User: The target is a DUF5004 domain-containing protein from Pedobacter: MKKLKYIIFLLVVLSAAACKKDQLKDIGEPRKVVNAMKGNWTLNSVIQVDEYAKDKLFPFTAVDLTGLYPYRETKLTLNTTEDNKPATFNISFGNSPKFLKTTQGNWTVDNYDTPQTMTLTNGTTTDQISLGKYGLLDQGELLLSVKKYQVGSDGKKTLVLSNNYYFKKAN

The starting design is a 64-residue minibinder: MEEEEEDEDYMSLEDFKDRREELEDLMKKAKKKNLDPQEQKAKIEVIERKLIRIDKMEKEFKKQ

Computed backbone of the complex, before any changes:
């Protein structure tokens, strides 16, 4: 079924054009998750997790820091190229704590289809950020997780802290 | 330079200071809230346990 009359009409008018409309419709959107990360974001909540205690199944591992500082003054912009590759970023903190070393530069991800980490770069300065579940990106939620490690008594690098920054899409 | 890869995601002394300040500020906020006394006591105890955790982590850090 279909809009064959529109397709036939367009083919007649645009016979030199090139691409078929059906072919364009069947091509998935490249880098869908990267495209969903694109835009202007406002930090909405900050949850800090004691990851060592969580791994040991201790209770009360999380604390909500949102009300301590004016975190909602923190604004993040993620830009992409026209083909949805990561490009530039900008972040400003207002009067809230600065939790990143960079404030502008370029962002990259480890995988364009299923990104799990994001790197922010300005010259030789970098920030490494874990991405949370990205299934809510269509609903305007972006989780950035800053993880901290410590060498344990057994000599192993152990995850001990995560600051989870929950951004909402700005309107 | 590729001789040493610095892992900048390790806890630092500044991190312990910042974490302690956050918990102390949360403690002040919990003590000021107009809460039922039993609920307030429970919140304060949770924050105290987290402060003890920070002290333990810092002590372990300083052994290295």

Where do they meet?

Advisor: The binder's opening loop pairs backbones with target Tyr149, on a strand. Its first helix runs past target Gln48, Leu65 and Leu68, and its second past target Asp50, Tyr52 and Phe60. All structures and outcomes here are model predictions, untested by experiment.

User: Binder Asp15, in the first helix, forms a salt bridge with target Lys148; Glu60, in the second, grazes target Gln150. Does Asp15→Ala + Glu60→Asp make the association less stable?

Advisor: Yes, it is predicted to be far less stable, with no reliable bound structure. Alanine cannot pair with a charge, which may contribute.

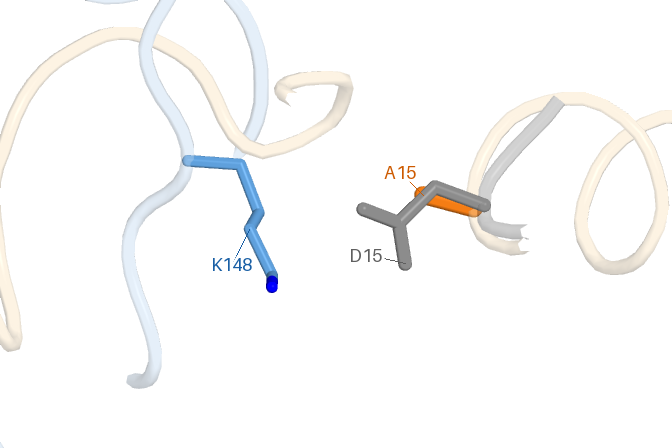
Asp15→Ala overlaid on the earlier pose near target Lys148, with the old side chain gray, the new orange and the target blue. Dashes in these pictures mark polar contacts in a single prediction; the description keeps to bonds found in a majority of the models.

User: Binder Arg19 hydrogen-bonds to target Gln48, and Leu26 rests against target Val63, Leu65 and Leu68. True or false: Arg19→Gln + Leu26→Phe would boost predicted affinity.

Advisor: False; predicted affinity falls sharply, and the placement is uncertain. Phenylalanine may be too bulky for that hydrophobic patch.

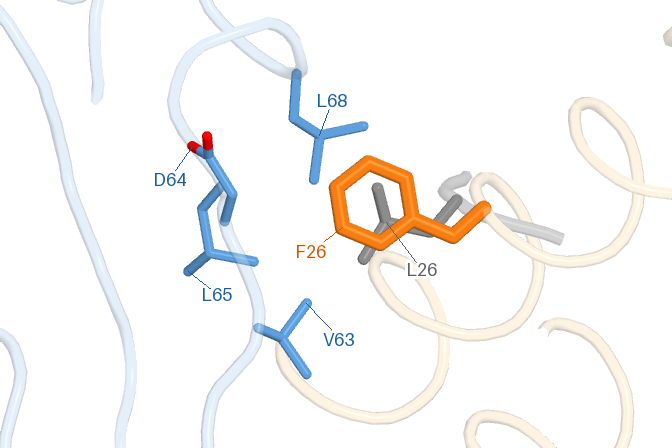
Leu26→Phe beside target Val63, Leu65 and Leu68.

User: Binder Tyr10, in the loop, lies along target Tyr149, Gln150, Val151 and Lys157; Val46 touches target Phe60. Could Tyr10→Phe + Val46→Tyr strengthen modelled binding?

Advisor: No, it is expected to weaken binding greatly. No convincing complex emerges, so the lost hydroxyl and the added bulk cannot be judged separately.

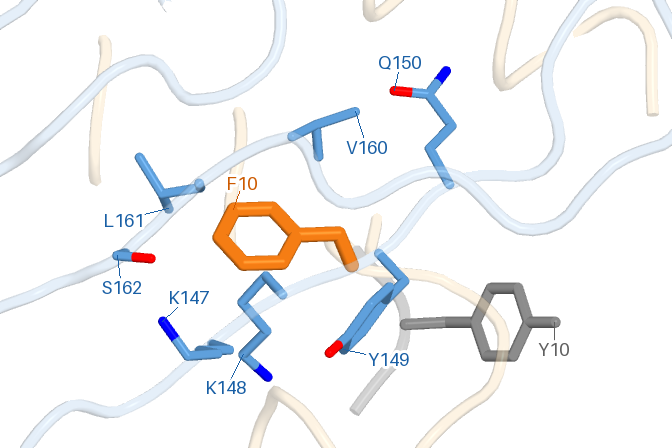
Tyr10→Phe overlaid on the earlier pose near target Tyr149 and Gln150.

User: Binder Arg19 also touches target Leu161, while Glu60 remains peripheral. How would Arg19→Leu + Glu60→Val fare?

Advisor: It is predicted to do worse than the starting design. Leu19 keeps target Leu161 but cannot hydrogen-bond to Gln48, a plausible cost. Val60 makes little contact.

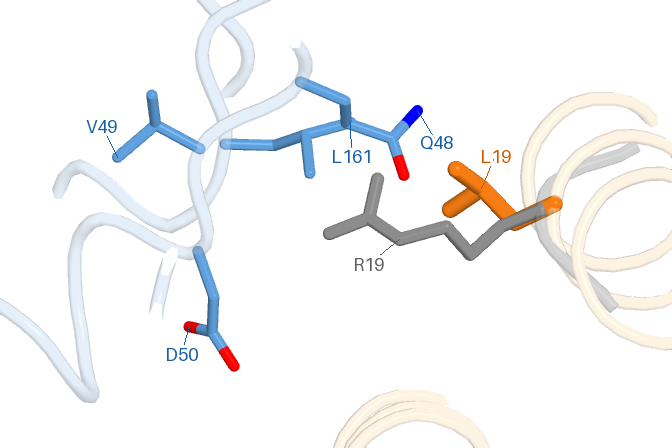
Arg19→Leu beside target Gln48 and Leu161.

User: Binder Arg19 bonds to target Gln48, Ala42 has no steady partner, Lys50 bonds to target Phe60's backbone, and Met57 touches target Gln150 and Val160. What does Arg19→Gln + Ala42→Phe + Lys50→Gln + Met57→Phe do?

Advisor: Predicted binding becomes stronger, making this the best design so far. Gln19 keeps the hydrogen bond, and Gln50 lies against target Asp50 and Val63. Phe42 reaches target Phe60, while Phe57 adds target Tyr52 and Thr158. The rings plausibly bury more surface, though no substitution earns the credit alone. All four carry forward.

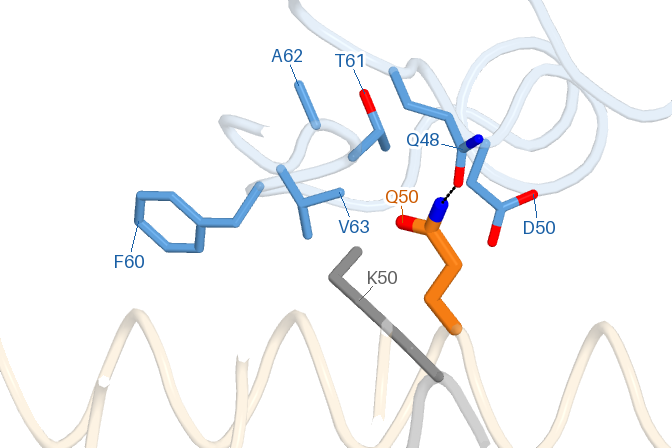
Lys50→Gln among target Asp50, Phe60 and Val63.

User: Binder Tyr10 now covers target Tyr149, Val151 and Lys157, and Gln50 touches target Asp50 and Val63. Does Tyr10→Gln + Gln50→Lys destabilize the complex?

Advisor: Yes, greatly, in the prediction. Lys50 keeps both neighbours, but Gln10 retains only target Val151, which points to the missing ring.

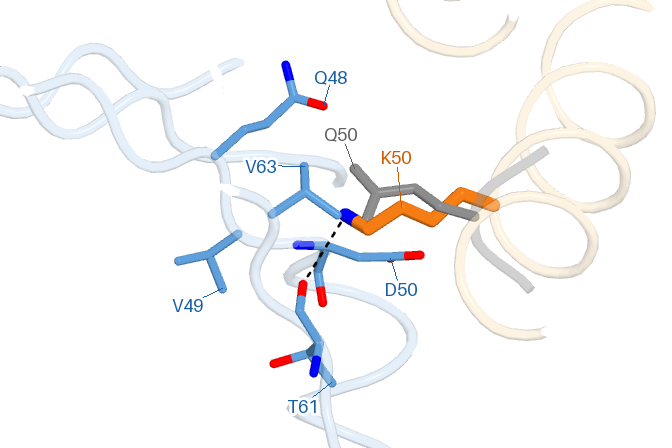
Gln50→Lys beside target Asp50 and Val63.

User: Binder Leu23 brushes target Gln48 and Val63; Lys29 touches target Leu68 and bonds to Gly67's backbone. True or false: Leu23→Phe + Lys29→Tyr would raise computed affinity.

Advisor: False; expected affinity drops steeply, with no dependable pose. Two new rings may crowd this face of the first helix.

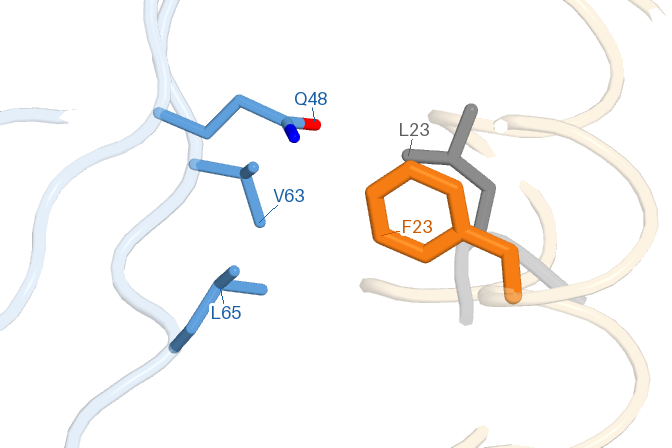
Leu23→Phe near target Gln48, Val63 and Leu65.

User: Binder Tyr10 covers the target strand, and Arg53 forms a salt bridge with target Asp50 beside Tyr52. Could Tyr10→Glu + Arg53→Ile improve predicted binding?

Advisor: No, modelled binding is much weaker, and the binder finds no clear position. Losing either the ring or the charge pair could be responsible.

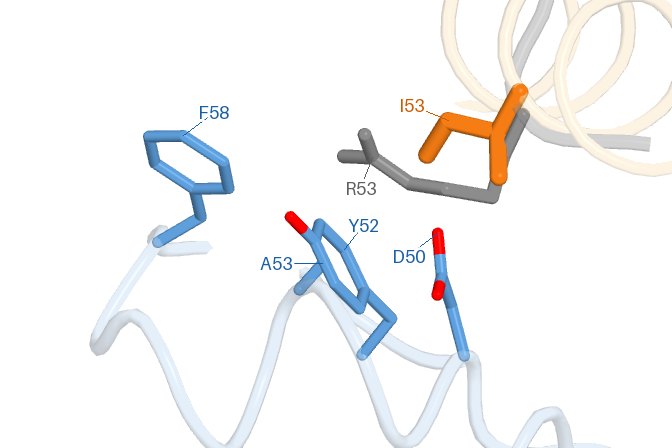
Arg53→Ile overlaid on the earlier pose near target Asp50 and Tyr52.

User: Binder Tyr10 and Phe57 flank that strand, the latter touching target Tyr52, Gln150, Thr158 and Val160. How would Tyr10→Glu + Phe57→Lys compare?

Advisor: It is expected to do far worse than the best design so far, without a trustworthy structure. Charged side chains probably cover these surfaces poorly.

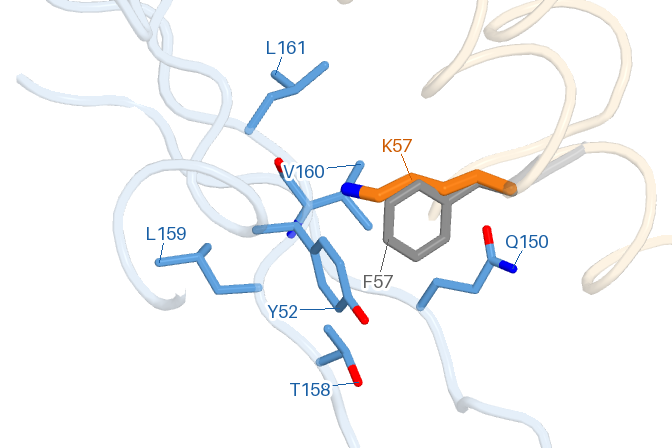
Phe57→Lys overlaid on the earlier pose near target Tyr52, Gln150 and Val160.

User: Binder Gln19 bonds to target Gln48, and Leu26 fills the patch at target Val63, Leu65 and Leu68. What follows from Gln19→Met + Leu26→Gly?

Advisor: Computed binding becomes much weaker, and the pose is unresolved. Methionine lacks the amide, while glycine offers the patch no side chain and may loosen the helix.

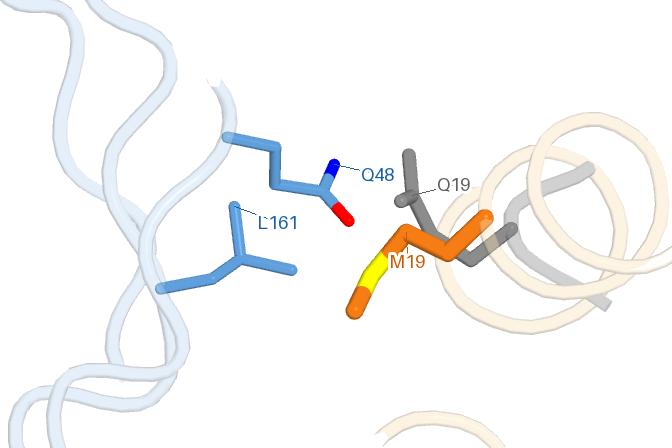
Gln19→Met overlaid on the earlier pose near target Gln48 and Leu161.

User: Binder Met1 has no lasting contact, and Leu23 only skims target Gln48 and Val63. Does Met1→Ile + Leu23→Met lower stability?

Advisor: Yes, predicted stability is much lower. Neither new residue holds the target, and binder Glu8 loses its salt bridge to target Lys157. The contacts do not explain so large a drop.

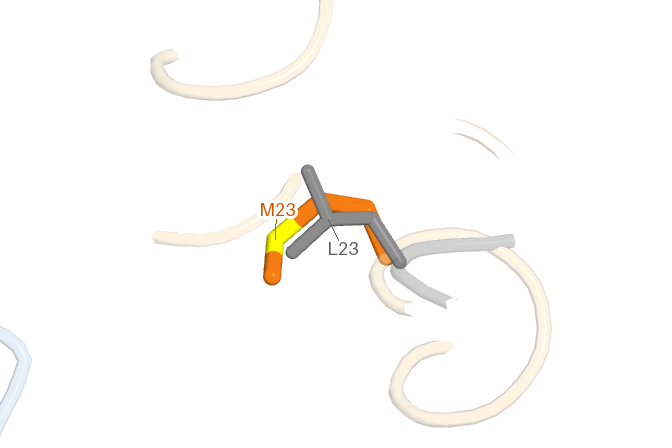
Leu23→Met with the old binder overlaid on the new pose and no target residue close enough to draw.

User: Binder Glu22 touches target Leu68 and bonds to Tyr69; Gln50 sits against target Asp50 and Val63. True or false: Glu22→Ile + Gln50→Arg would increase modelled affinity.

Advisor: True, predicted affinity rises, and both substitutions join the best design so far. Ile22 nestles against target Leu65 and Tyr69, Arg50 adds a hydrogen bond to target Gln48, and binder Asp25 now bonds to target Tyr69. A greasy side chain on the hydrophobic patch and a positive one near target Asp50 could both help.

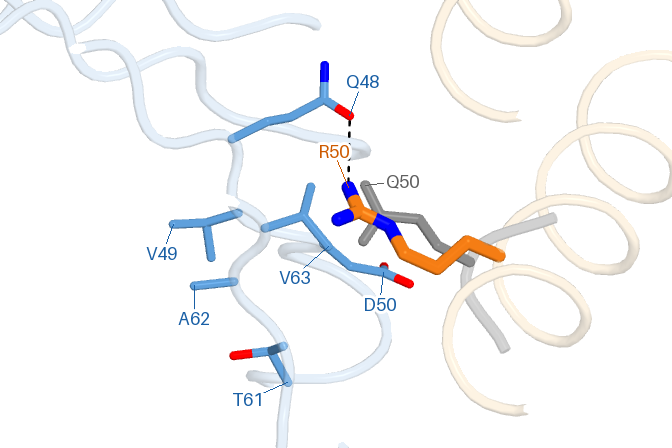
Gln50→Arg beside target Gln48, Asp50 and Val63.

User: Binder Asp25 touches target Leu68 as well as Tyr69, and Lys62 has no steady partner. Could Asp25→Lys + Lys62→Arg tighten computed binding?

Advisor: No, predicted binding stays level, so neither is kept. Lys25 still bonds to target Tyr69, suggesting either charge is tolerated. Arg62 stays unengaged, and binder Ile22 loses target Tyr69.

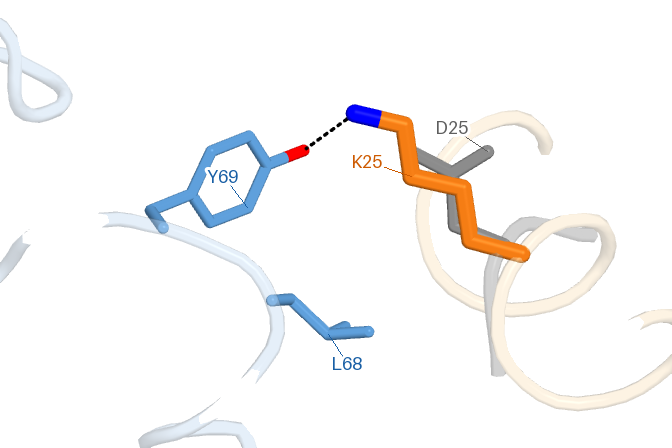
Asp25→Lys beside target Leu68 and Tyr69.

User: Binder Tyr10 covers the strand, Gln19 bonds to target Gln48, Arg53 pairs with target Asp50, and Glu60 now bonds to target Ser153. How would Tyr10→Asn + Gln19→Glu + Arg53→Val + Glu60→Arg fare?

Advisor: Far worse, in the prediction. Glu19 keeps its bond, and Asn10 bonds to target Val151's backbone but leaves Tyr149 and Lys157. Val53 loses the salt bridge, and Arg60 trades target Ser153 for Gln150. The losses apparently outweigh the gains.

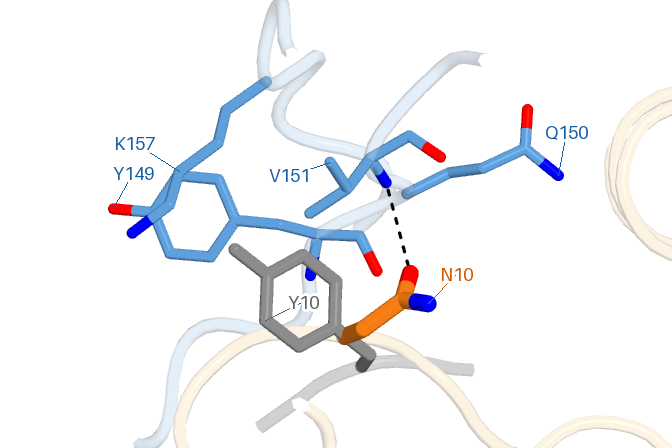
Tyr10→Asn beside target Tyr149, Val151 and Lys157.

User: Binder Gln19 and Glu60 hydrogen-bond to target Gln48 and Ser153, respectively. What is the consequence of Gln19→Ile + Glu60→Lys?

Advisor: Modelled binding becomes much weaker. Ile19 touches only target Leu161, and Lys60 merely grazes target Tyr52. The lost hydrogen bonds may matter, as may binder Arg53's reduced packing.

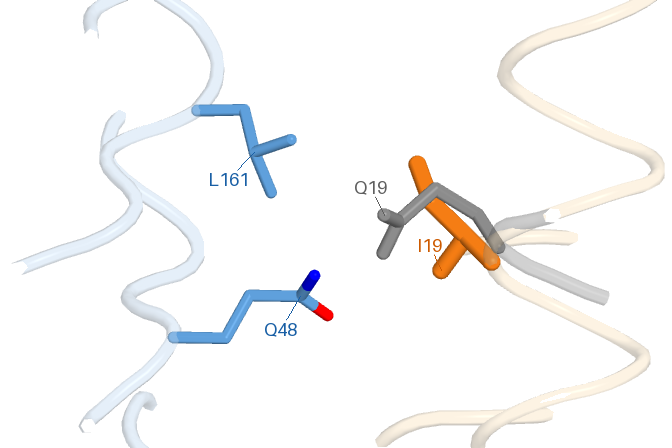
Gln19→Ile beside target Gln48 and Leu161.

User: Binder Asp9 pairs backbones with target Tyr149, Tyr10 lies alongside, Leu26 fills the hydrophobic patch, and Phe57 spans target Tyr52 to Val160. Does Asp9→Asn + Tyr10→Phe + Leu26→Ile + Phe57→Leu destabilize the association?

Advisor: Yes, it is predicted to be less stable. Asn9 keeps the backbone pairing and Phe10 keeps tyrosine's contacts. However, Ile26 loses target Val63 and Leu65, Leu57 loses target Thr158, and binder Ile22 slips off the patch. Poorer hydrophobic fit seems the likeliest cause.

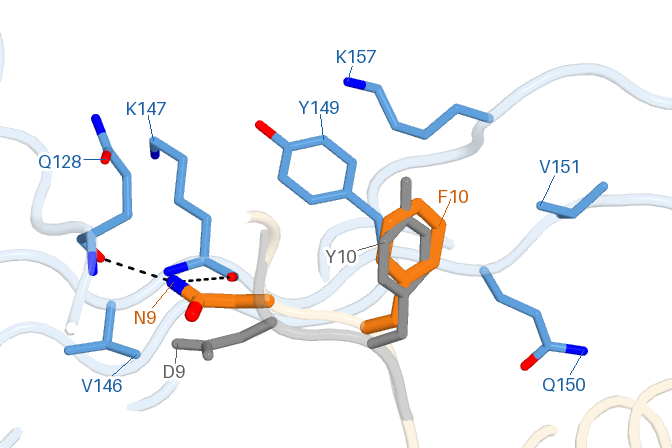
Tyr10→Phe and Asp9→Asn near target Gln128, Tyr149, Val151 and Lys157.

User: Binder Phe42 touches target Phe60, Arg50 and Arg53 meet target Asp50, and Phe57 touches target Tyr52 and Val160. True or false: Phe42→Leu + Arg50→Phe + Arg53→Val + Phe57→Val would boost expected affinity.

Advisor: False; predicted affinity plunges, leaving no credible pose. Removing both positive charges near target Asp50 while shrinking two hydrophobic contacts probably strips the second helix of its grip.

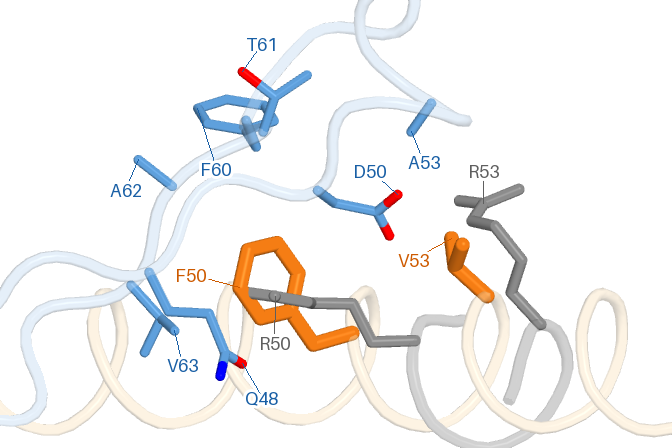
Arg50→Phe and Arg53→Val near target Gln48, Asp50 and Val63.

User: Binder Asp15 pairs with target Lys148, and Phe61 lightly touches target Gln150. Could Asp15→His + Phe61→Ser enhance modelled binding?

Advisor: No, it is predicted to reduce binding greatly. Ser61 gains a hydrogen bond to target Gln150, but His15 hardly reaches target Lys148. As with alanine here, the missing salt bridge is a plausible cause.

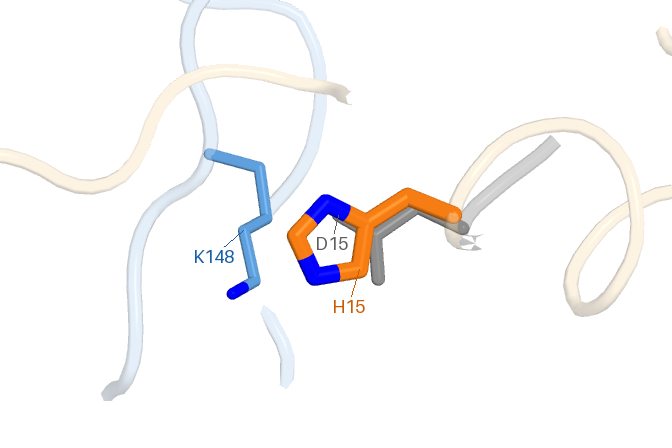
Asp15→His beside target Lys148.

User: Binder Asp25 touches target Leu68 and bonds to Tyr69, while Ile54 has no steady target contact. How would Asp25→Lys + Ile54→Val fare?

Advisor: It is expected to do better than the best design so far, and both are kept. Lys25 lies against target Leu68 and Tyr69, perhaps using its long hydrocarbon stem. Val54 stays off the target. Since Lys25 brings no gain alongside Arg62, Val54 may help indirectly, but the contacts do not settle it.

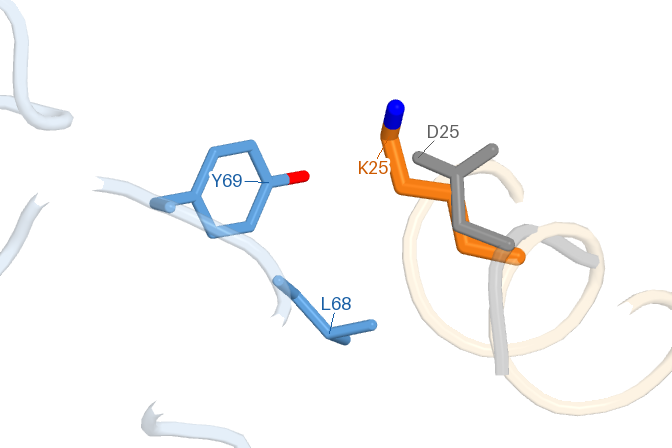
Asp25→Lys beside target Leu68 and Tyr69.

User: Which design comes out best overall?

Advisor: That last variant, with a confidently modelled interface and far better predicted binding than the start. It carries Arg19→Gln + Glu22→Ile + Asp25→Lys + Ala42→Phe + Lys50→Arg + Ile54→Val + Met57→Phe.

Its sequence is: MEEEEEDEDYMSLEDFKDQREILEKLMKKAKKKNLDPQEQKFKIEVIERRLIRVDKFEKEFKKQ

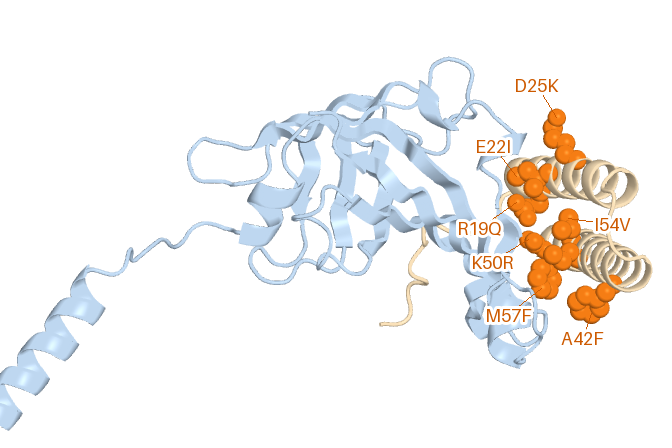
The final complex, with the target pale blue, the binder pale orange and side chains that differ from the start as orange spheres.

User: What does this target want from a binder?

Advisor: The predictions favor a loop whose residues 9 and 11 pair backbones with target Tyr149, with an aromatic ring at binder position 10 and Met11 against target Val160 and Leu161. In the first helix, they favor Asp15 opposite target Lys148, glutamine at 19 near target Gln48 and Leu161, and Ile22 and Leu26 on the patch formed by target Val63, Leu65, Leu68 and Tyr69. In the second, they favor Phe42 against target Phe60, arginines at 50 and 53 around target Asp50, and Phe57 between target Tyr52 and Val160.

They disfavor polar replacements for the rings at binder positions 10 and 57, hydrophobic residues at 19, reshaping Leu26, and removing the charges at 15 and 53. Variants altering the binder's peripheral Leu23 or Glu60 also fare poorly. Because every variant combines substitutions, these preferences remain inferences.